Interviewer: The target is a type III secretion system chaperone from Hydrogenophaga sp.

Target sequence: MSPLPSPVQTVLEELGPLSDDVSTVALHDDNAWVVTYADDTQVVLTWCEEPPRLQTLTQVAQLDQALTNEHMEALLTFNLLSSQSQGARMAWSPQERSLYILRDLPEVQCDLTTLRDSLRSLLGTADYWREALMDDLNNAPRENNLTTGASQ

Starting minibinder: HSSSNLKGKEAFFWHKGDRVRFEVEIPDEGIGEVSGVSILSVEKLSENVYEPELEYKNRKGETVRVKVRVELDPKTREPVRVTVLN

Predicted starting complex, target first:
Amino acid sequence: MSPLPSPVQTVLEELGPLSDDVSTVALHDDNAWVVTYADDTQVVLTWCEEPPRLQTLTQVAQLDQALTNEHMEALLTFNLLSSQSQGARMAWSPQERSLYILRDLPEVQCDLTTLRDSLRSLLGTADYWREALMDDLNNAPRENNLTTGASQ
Amino acid sequence: HSSSNLKGKEAFFWHKGDRVRFEVEIPDEGIGEVSGVSILSVEKLSENVYEPELEYKNRKGETVRVKVRVELDPKTREPVRVTVLN
Repeated sequence: MSPLPSPVQTVLEELGPLSDDVSTVALHDDNAWVVTYADDTQVVLTWCEEPPRLQTLTQVAQLDQALTNEHMEALLTFNLLSSQSQGARMAWSPQERSLYILRDLPEVQCDLTTLRDSLRSLLGTADYWREALMDDLNNAPRENNLTTGASQ
Repeated sequence: HSSSNLKGKEAFFWHKGDRVRFEVEIPDEGIGEVSGVSILSVEKLSENVYEPELEYKNRKGETVRVKVRVELDPKTREPVRVTVLN
């Protein structure tokens, strides 16, 4: 078990009181924290070692089917383009059919302002991609849900 | 209680102004490890009573969900009673 550094724990405990849009902050399995926003969006924050860092993660979407090749290419392109990703990365879980976005914060960057701004940026990016993916699913024939509908 | 072996596990949540840190007693029988407690949801029943739903893995690796009632002191807002519900 890797204990959370006290300064980081203090920031996590202050995140709720000092953020108007957070409804709940809860400890999860001793080494992770779940932040729930007023709209029920959740971010999981996990303390990791080697290197010491706070990994932040949120679900972008859960799909009824596997990602198409076109969607995979778009997501990999996002990961490549630093101006768009700003240190975040997309990740796909085929077992859960779920798309996630993650960002690691080194320990030295885990102050309240930096963390809060990073989480809001992560959620904004997740919202953008979720809306784009859901629009493709809603506007395409059922059998074509396996292919990207392209940017609309 | 019908179980003779219980273990206290730390739980924490902040919800809309209340900072709630408490221990919950869960069964601790058998071989293996019992996981840390995770808070799946937080329900506020009244001004001084919360009823979070918790989750842990027992020593056999099975996922167990349990609802807990947490009663707060009206002045200090600190937990004064924690009751595991069935």

All structures and binding effects here are computed and would need confirming by experiment.

Is the I39A mutant predicted to strengthen or weaken binding?

Designer: Predicted to weaken it greatly. The binder's Ile39 rests against the target's Ala26, and with alanine no reliable complex emerges. A lone methyl probably leaves that hydrophobic contact underfilled.

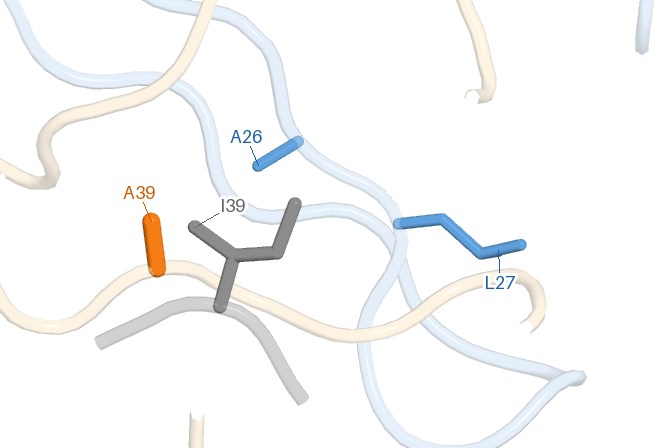
I39A laid onto the earlier pose near Ala26 and Leu27, with the old side chain gray, the new one orange and target residues blue. Each close-up shows one of several predicted models, with close polar atoms joined by dashes; the text counts only contacts that most of the models share.

Interviewer: Is G32S/I39V predicted to improve on the starting design?

Designer: Yes, and it becomes the working design. Val39, on the binder's third strand, still meets the target's Ala26 and adds a backbone hydrogen bond with Leu27, though the binder's Val37 loses one with Asp29. Loop position 32 makes no lasting target contact before or after. Valine may let the strand settle closer, but neither substitution can be credited separately.

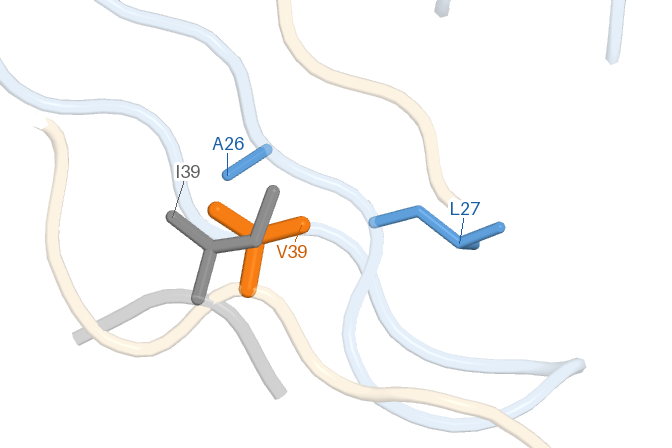
I39V beside the target's Ala26 and Leu27.

Interviewer: Does W14Y make the binder stick better?

Designer: Yes, predicted binding improves, so we keep it. On the binder's first strand, Trp14 touches the target's Gly16, Pro17 and Val22 through Val25. Tyr14 retains Gly16, Pro17 and Val25, including the backbone bond to Val25. The smaller ring may fit more comfortably, though the contacts alone don't explain the gain.

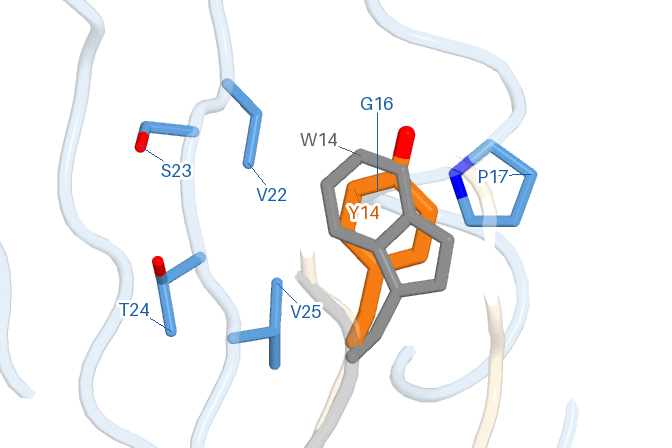
W14Y with the target's Gly16, Pro17 and Val22 through Val25.

Interviewer: Does F12T strengthen or weaken predicted binding?

Designer: It weakens it sharply, leaving no dependable bound structure. The binder's Phe12 lies against the target's Glu13, Leu27 and Trp33, with its backbone bonded to Leu27. Small, polar threonine presumably cannot cover that largely hydrophobic patch.

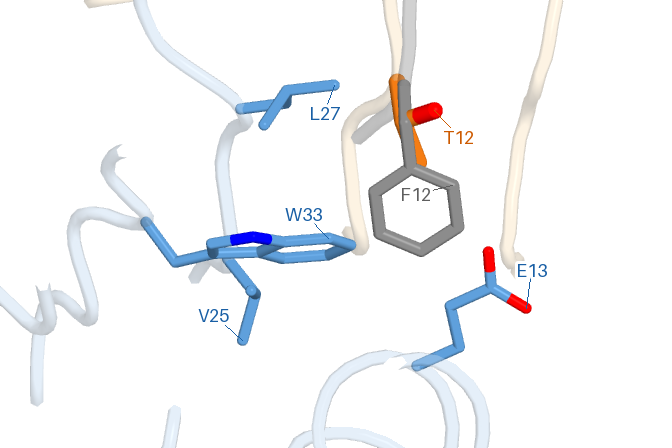
F12T laid onto the earlier pose near the target's Glu13, Val25, Leu27 and Trp33.

Interviewer: Is R19S expected to beat the working design?

Designer: Yes, an improvement, and it carries forward. Arg19, on the binder's second strand, leans on the target's Pro17, and the salt bridge it made with Glu13 in the starting design is already gone. Serine only grazes both. Shedding a long, flexible side chain that does little may help, but no new contact accounts for it.

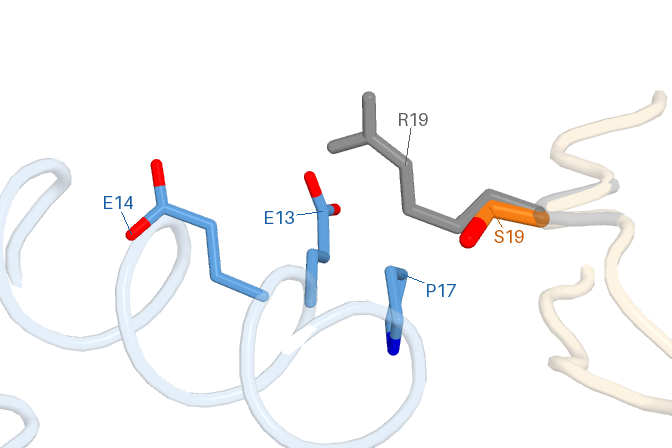
R19S near the target's Glu13, Glu14 and Pro17.

Interviewer: Does F13Y give tighter binding?

Designer: No, predicted binding is much worse. The binder's Phe13 skims the target's Val25 and Ala26, while tyrosine presses on Ala26. New contacts appear, including a salt bridge from the binder's Lys9 to Asp30, but its Phe12 loses packing with Leu27, and its His15 and Gly36 lose hydrogen bonds to Thr24 and Asp29. The added hydroxyl may nudge the whole interface out of place.

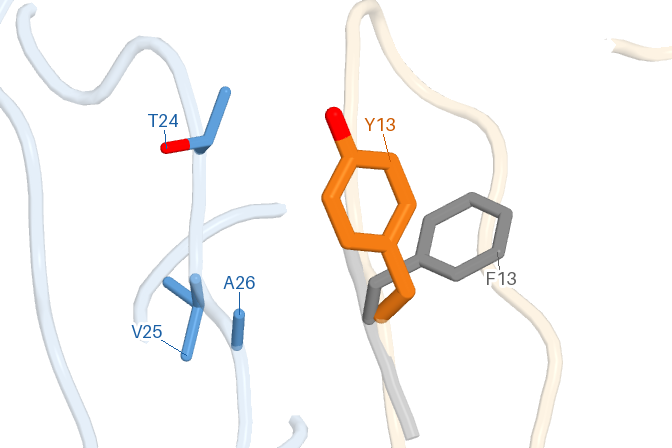
F13Y beside the target's Thr24, Val25 and Ala26.

Interviewer: Which way does F12D move predicted binding?

Designer: It weakens it. Aspartate keeps the backbone bond and still touches the target's Leu27 and Trp33, but loses Glu13. A carboxylate is probably a poor substitute for a ring beside hydrophobic residues and another acid.

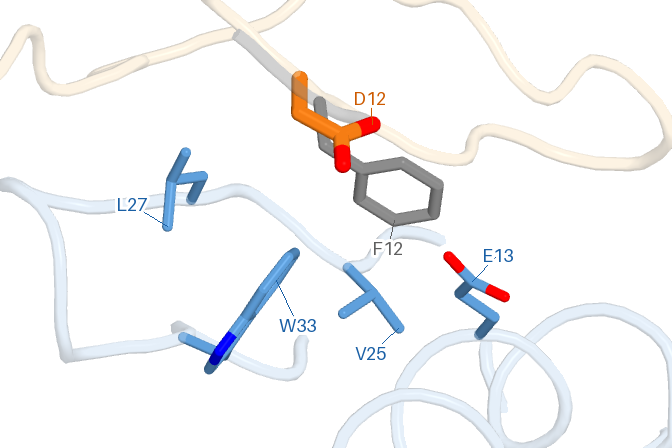
F12D with the target's Glu13, Val25, Leu27 and Trp33.

Interviewer: Is G36K a predicted improvement?

Designer: No, a large step backward. In a binder loop, Gly36 hydrogen-bonds through its backbone to the target's Asp29. Lysine instead lies against Asp30, and neighboring Val37 also loses its backbone bond to Asp29. The opposite charges look attractive, but the loop may need a shape that glycine adopts most easily.

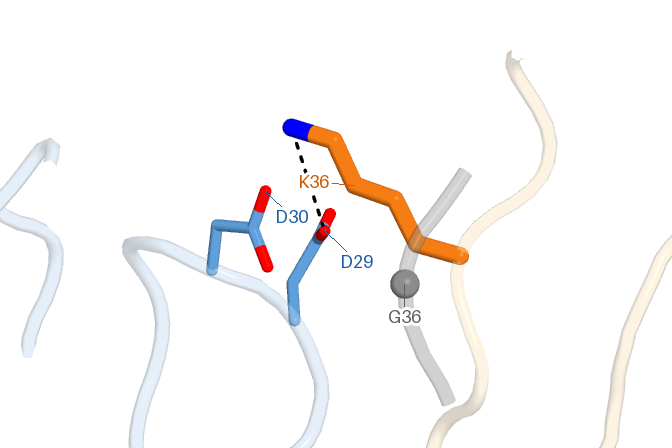
G36K near the target's Asp29 and Asp30.

Interviewer: Does Y14W/S32A help the binder hold on?

Designer: No, predicted binding falls steeply, and no convincing complex forms. The binder's Tyr14 sits against the target's Gly16, Pro17, Ser23 and Val25, while Ser32 has no stable target contact. Tryptophan was tolerated in earlier designs, so its bulk alone is no explanation. Ala32 or the changed context could matter too.

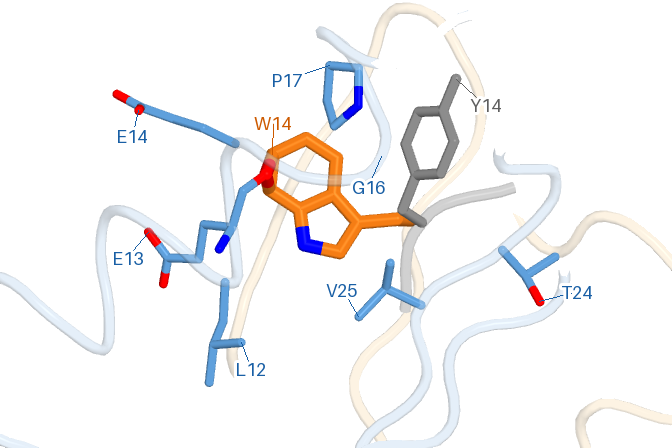
Y14W with the target's Leu12, Glu13, Glu14, Gly16, Pro17, Thr24 and Val25.

Interviewer: Is Y14I predicted to bind more strongly or more weakly?

Designer: Far more weakly, with no trustworthy placement on the target. Isoleucine is hydrophobic, but its branched shape probably cannot lie across the target's Gly16 and Pro17 as a flat ring does.

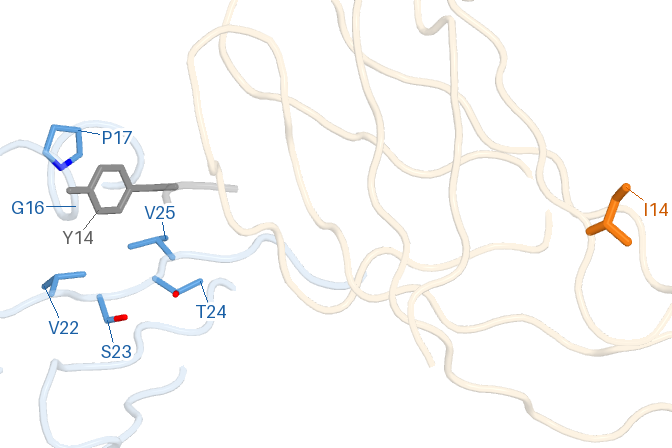
Y14I laid onto the earlier pose near the target's Gly16, Pro17 and Val22 through Val25.

Interviewer: Does F12W improve on the working design?

Designer: No, the predictions are roughly equal, so Phe12 stays. Tryptophan preserves the contacts with the target's Glu13, Leu27 and Trp33 and also reaches Val25. The site seems to accept a larger ring without rewarding it.

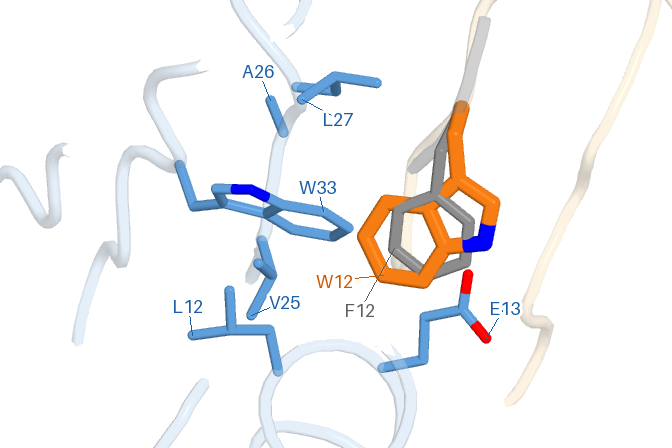
F12W with the target's Leu12, Glu13, Val25, Ala26, Leu27 and Trp33.

Interviewer: Does R21S make it stick better?

Designer: No, it makes predicted binding worse. Arg21, on the binder's second strand, forms a salt bridge with the target's helical Glu13, which short, neutral serine hardly reaches. Unlike Arg19 before its replacement, this arginine has a charged partner, which likely explains the cost.

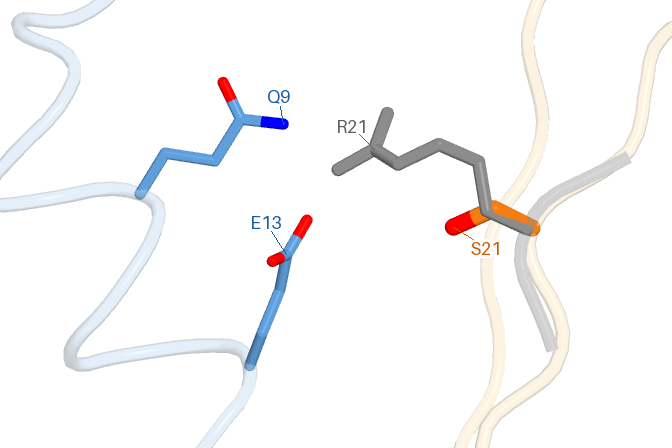
R21S near the target's Gln9 and Glu13.

Interviewer: Is F12V expected to strengthen or weaken binding?

Designer: To weaken it considerably. Valine holds on to the target's Leu27 but loses Glu13 and Trp33, and the binder's Val37 loses its bond to Asp29. Even aspartate, which still reaches Trp33, costs less, suggesting that shape and reach matter here beyond hydrophobicity.

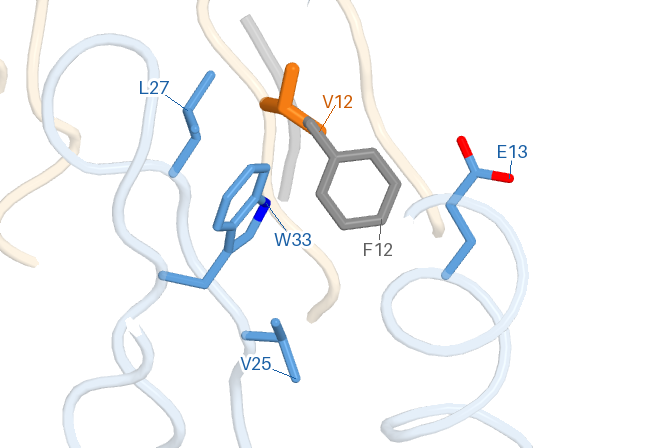
F12V with the target's Glu13, Val25, Leu27 and Trp33.

Interviewer: Is Y14E an advance in the predictions?

Designer: No, a major setback, with no credible bound arrangement. Glutamate replaces the ring with a flexible, charged chain, which probably suits the nonpolar surface of the target's Pro17 and Val25 poorly.

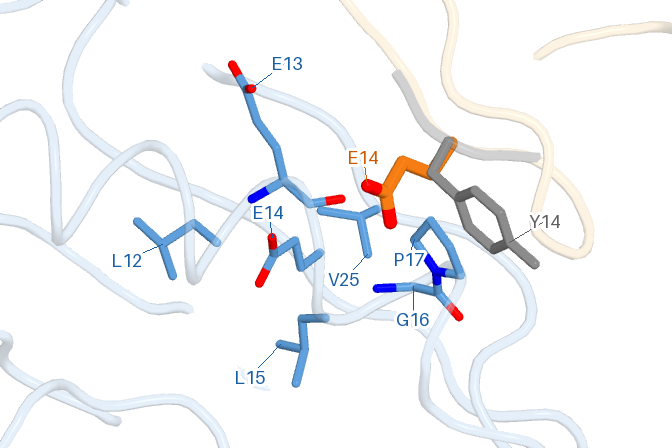
Y14E laid onto the earlier pose near the target's Leu12 through Pro17 and Val25.

Interviewer: Does S19V/V37S tighten binding?

Designer: No, it is predicted to be much worse. The binder's Val19 gains packing against the target's Pro17, but Ser37 loses the backbone bond that valine makes with Asp29, and Gly36 loses its own. A loosened binder loop is a plausible cause, though the substitutions can't be separated.

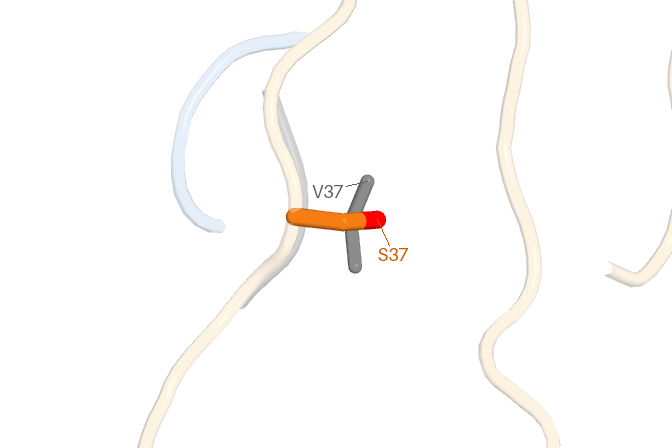
V37S, with no target residue close enough to be drawn.

Interviewer: Does S38F raise or lower predicted affinity?

Designer: It lowers it sharply. The binder's Ser38 sits against the target's His28 and hydrogen-bonds to the backbone of Asp29. Phenylalanine touches His28 and Val34 but cannot make that bond, and the binder's Gly36, Val37 and Val39 lose backbone bonds to Asp29 or His28. The ring probably wedges this stretch away from the target.

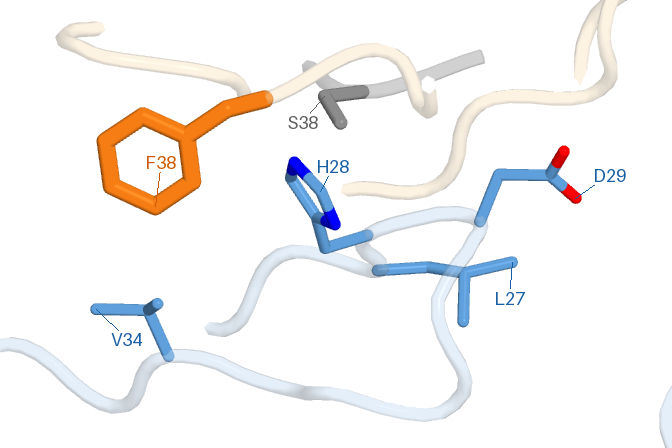
S38F with the target's Leu27, His28, Asp29 and Val34.

Interviewer: Is G36S/L40Y predicted to be better than the working design?

Designer: No, far worse. The binder's Gly36 and Val37 positions both lose their bonds to the target's Asp29, while position 40 only brushes His28 as either leucine or tyrosine. The resemblance to G36K points toward the missing glycine, but Tyr40 could contribute.

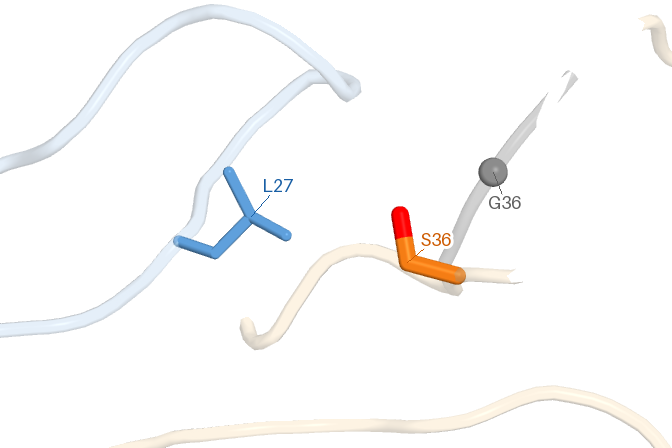
G36S near the target's Leu27, with the old binder laid onto the new pose.

Interviewer: Does Y14R improve the binder's grip?

Designer: No, predicted binding is far poorer, and the complex can't be modelled reliably. Arginine is long enough, but presumably too flexible and polar to replace the ring against the target's Gly16, Pro17 and Val25.

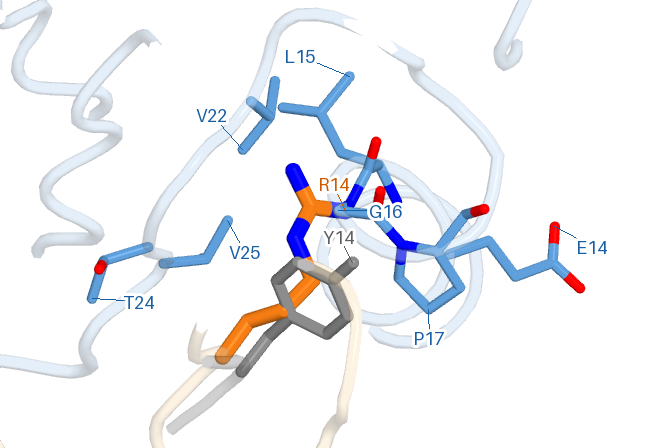
Y14R laid onto the earlier pose near the target's Glu14 through Pro17, Val22, Thr24 and Val25.

Interviewer: Which design comes out best overall?

Designer: The one carrying W14Y/R19S/G32S/I39V. It is predicted to bind far better than the starting design, with a confidently modelled interface.

Final sequence: HSSSNLKGKEAFFYHKGDSVRFEVEIPDEGISEVSGVSVLSVEKLSENVYEPELEYKNRKGETVRVKVRVELDPKTREPVRVTVLN

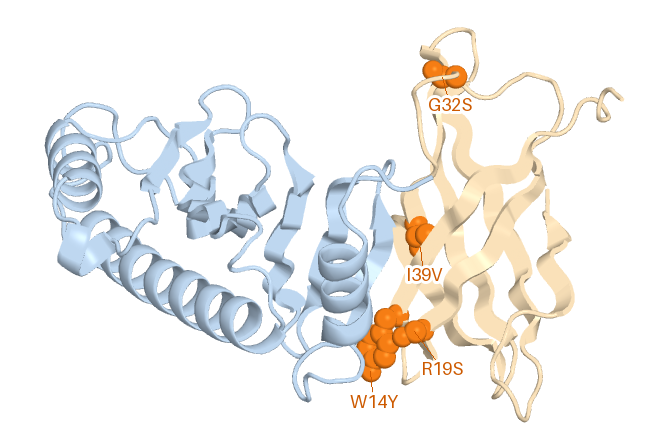
The whole final complex, with the target pale blue, the binder pale orange and side chains that differ from the start as orange spheres.

Interviewer: What does this target want from a binder?

Designer: The predictions favor a binder strand that pairs with the target's backbone at Val25 and Leu27, anchored by aromatic side chains. Binder position 12 takes phenylalanine or tryptophan against Leu27 and Trp33, and position 14 does best with tyrosine across Gly16 and Pro17. Nonaromatic replacements fare poorly at both. Between them, phenylalanine is preferred to tyrosine at 13.

Nearby, the binder's His15 hydrogen-bonds to the target's Thr24, and Arg21 is worth keeping for its salt bridge to Glu13, while a small serine is favored at 19.

The binder's Gly36, Val37, Ser38 and Val39 form the other anchor, hydrogen-bonding along the target's Leu27, His28 and Asp29. The predictions favor glycine at 36, serine at 38 and a branched hydrophobic residue at 39 against Ala26. They argue against shrinking 39 to alanine, or adding bulk that gains a side-chain contact at the expense of those backbone bonds.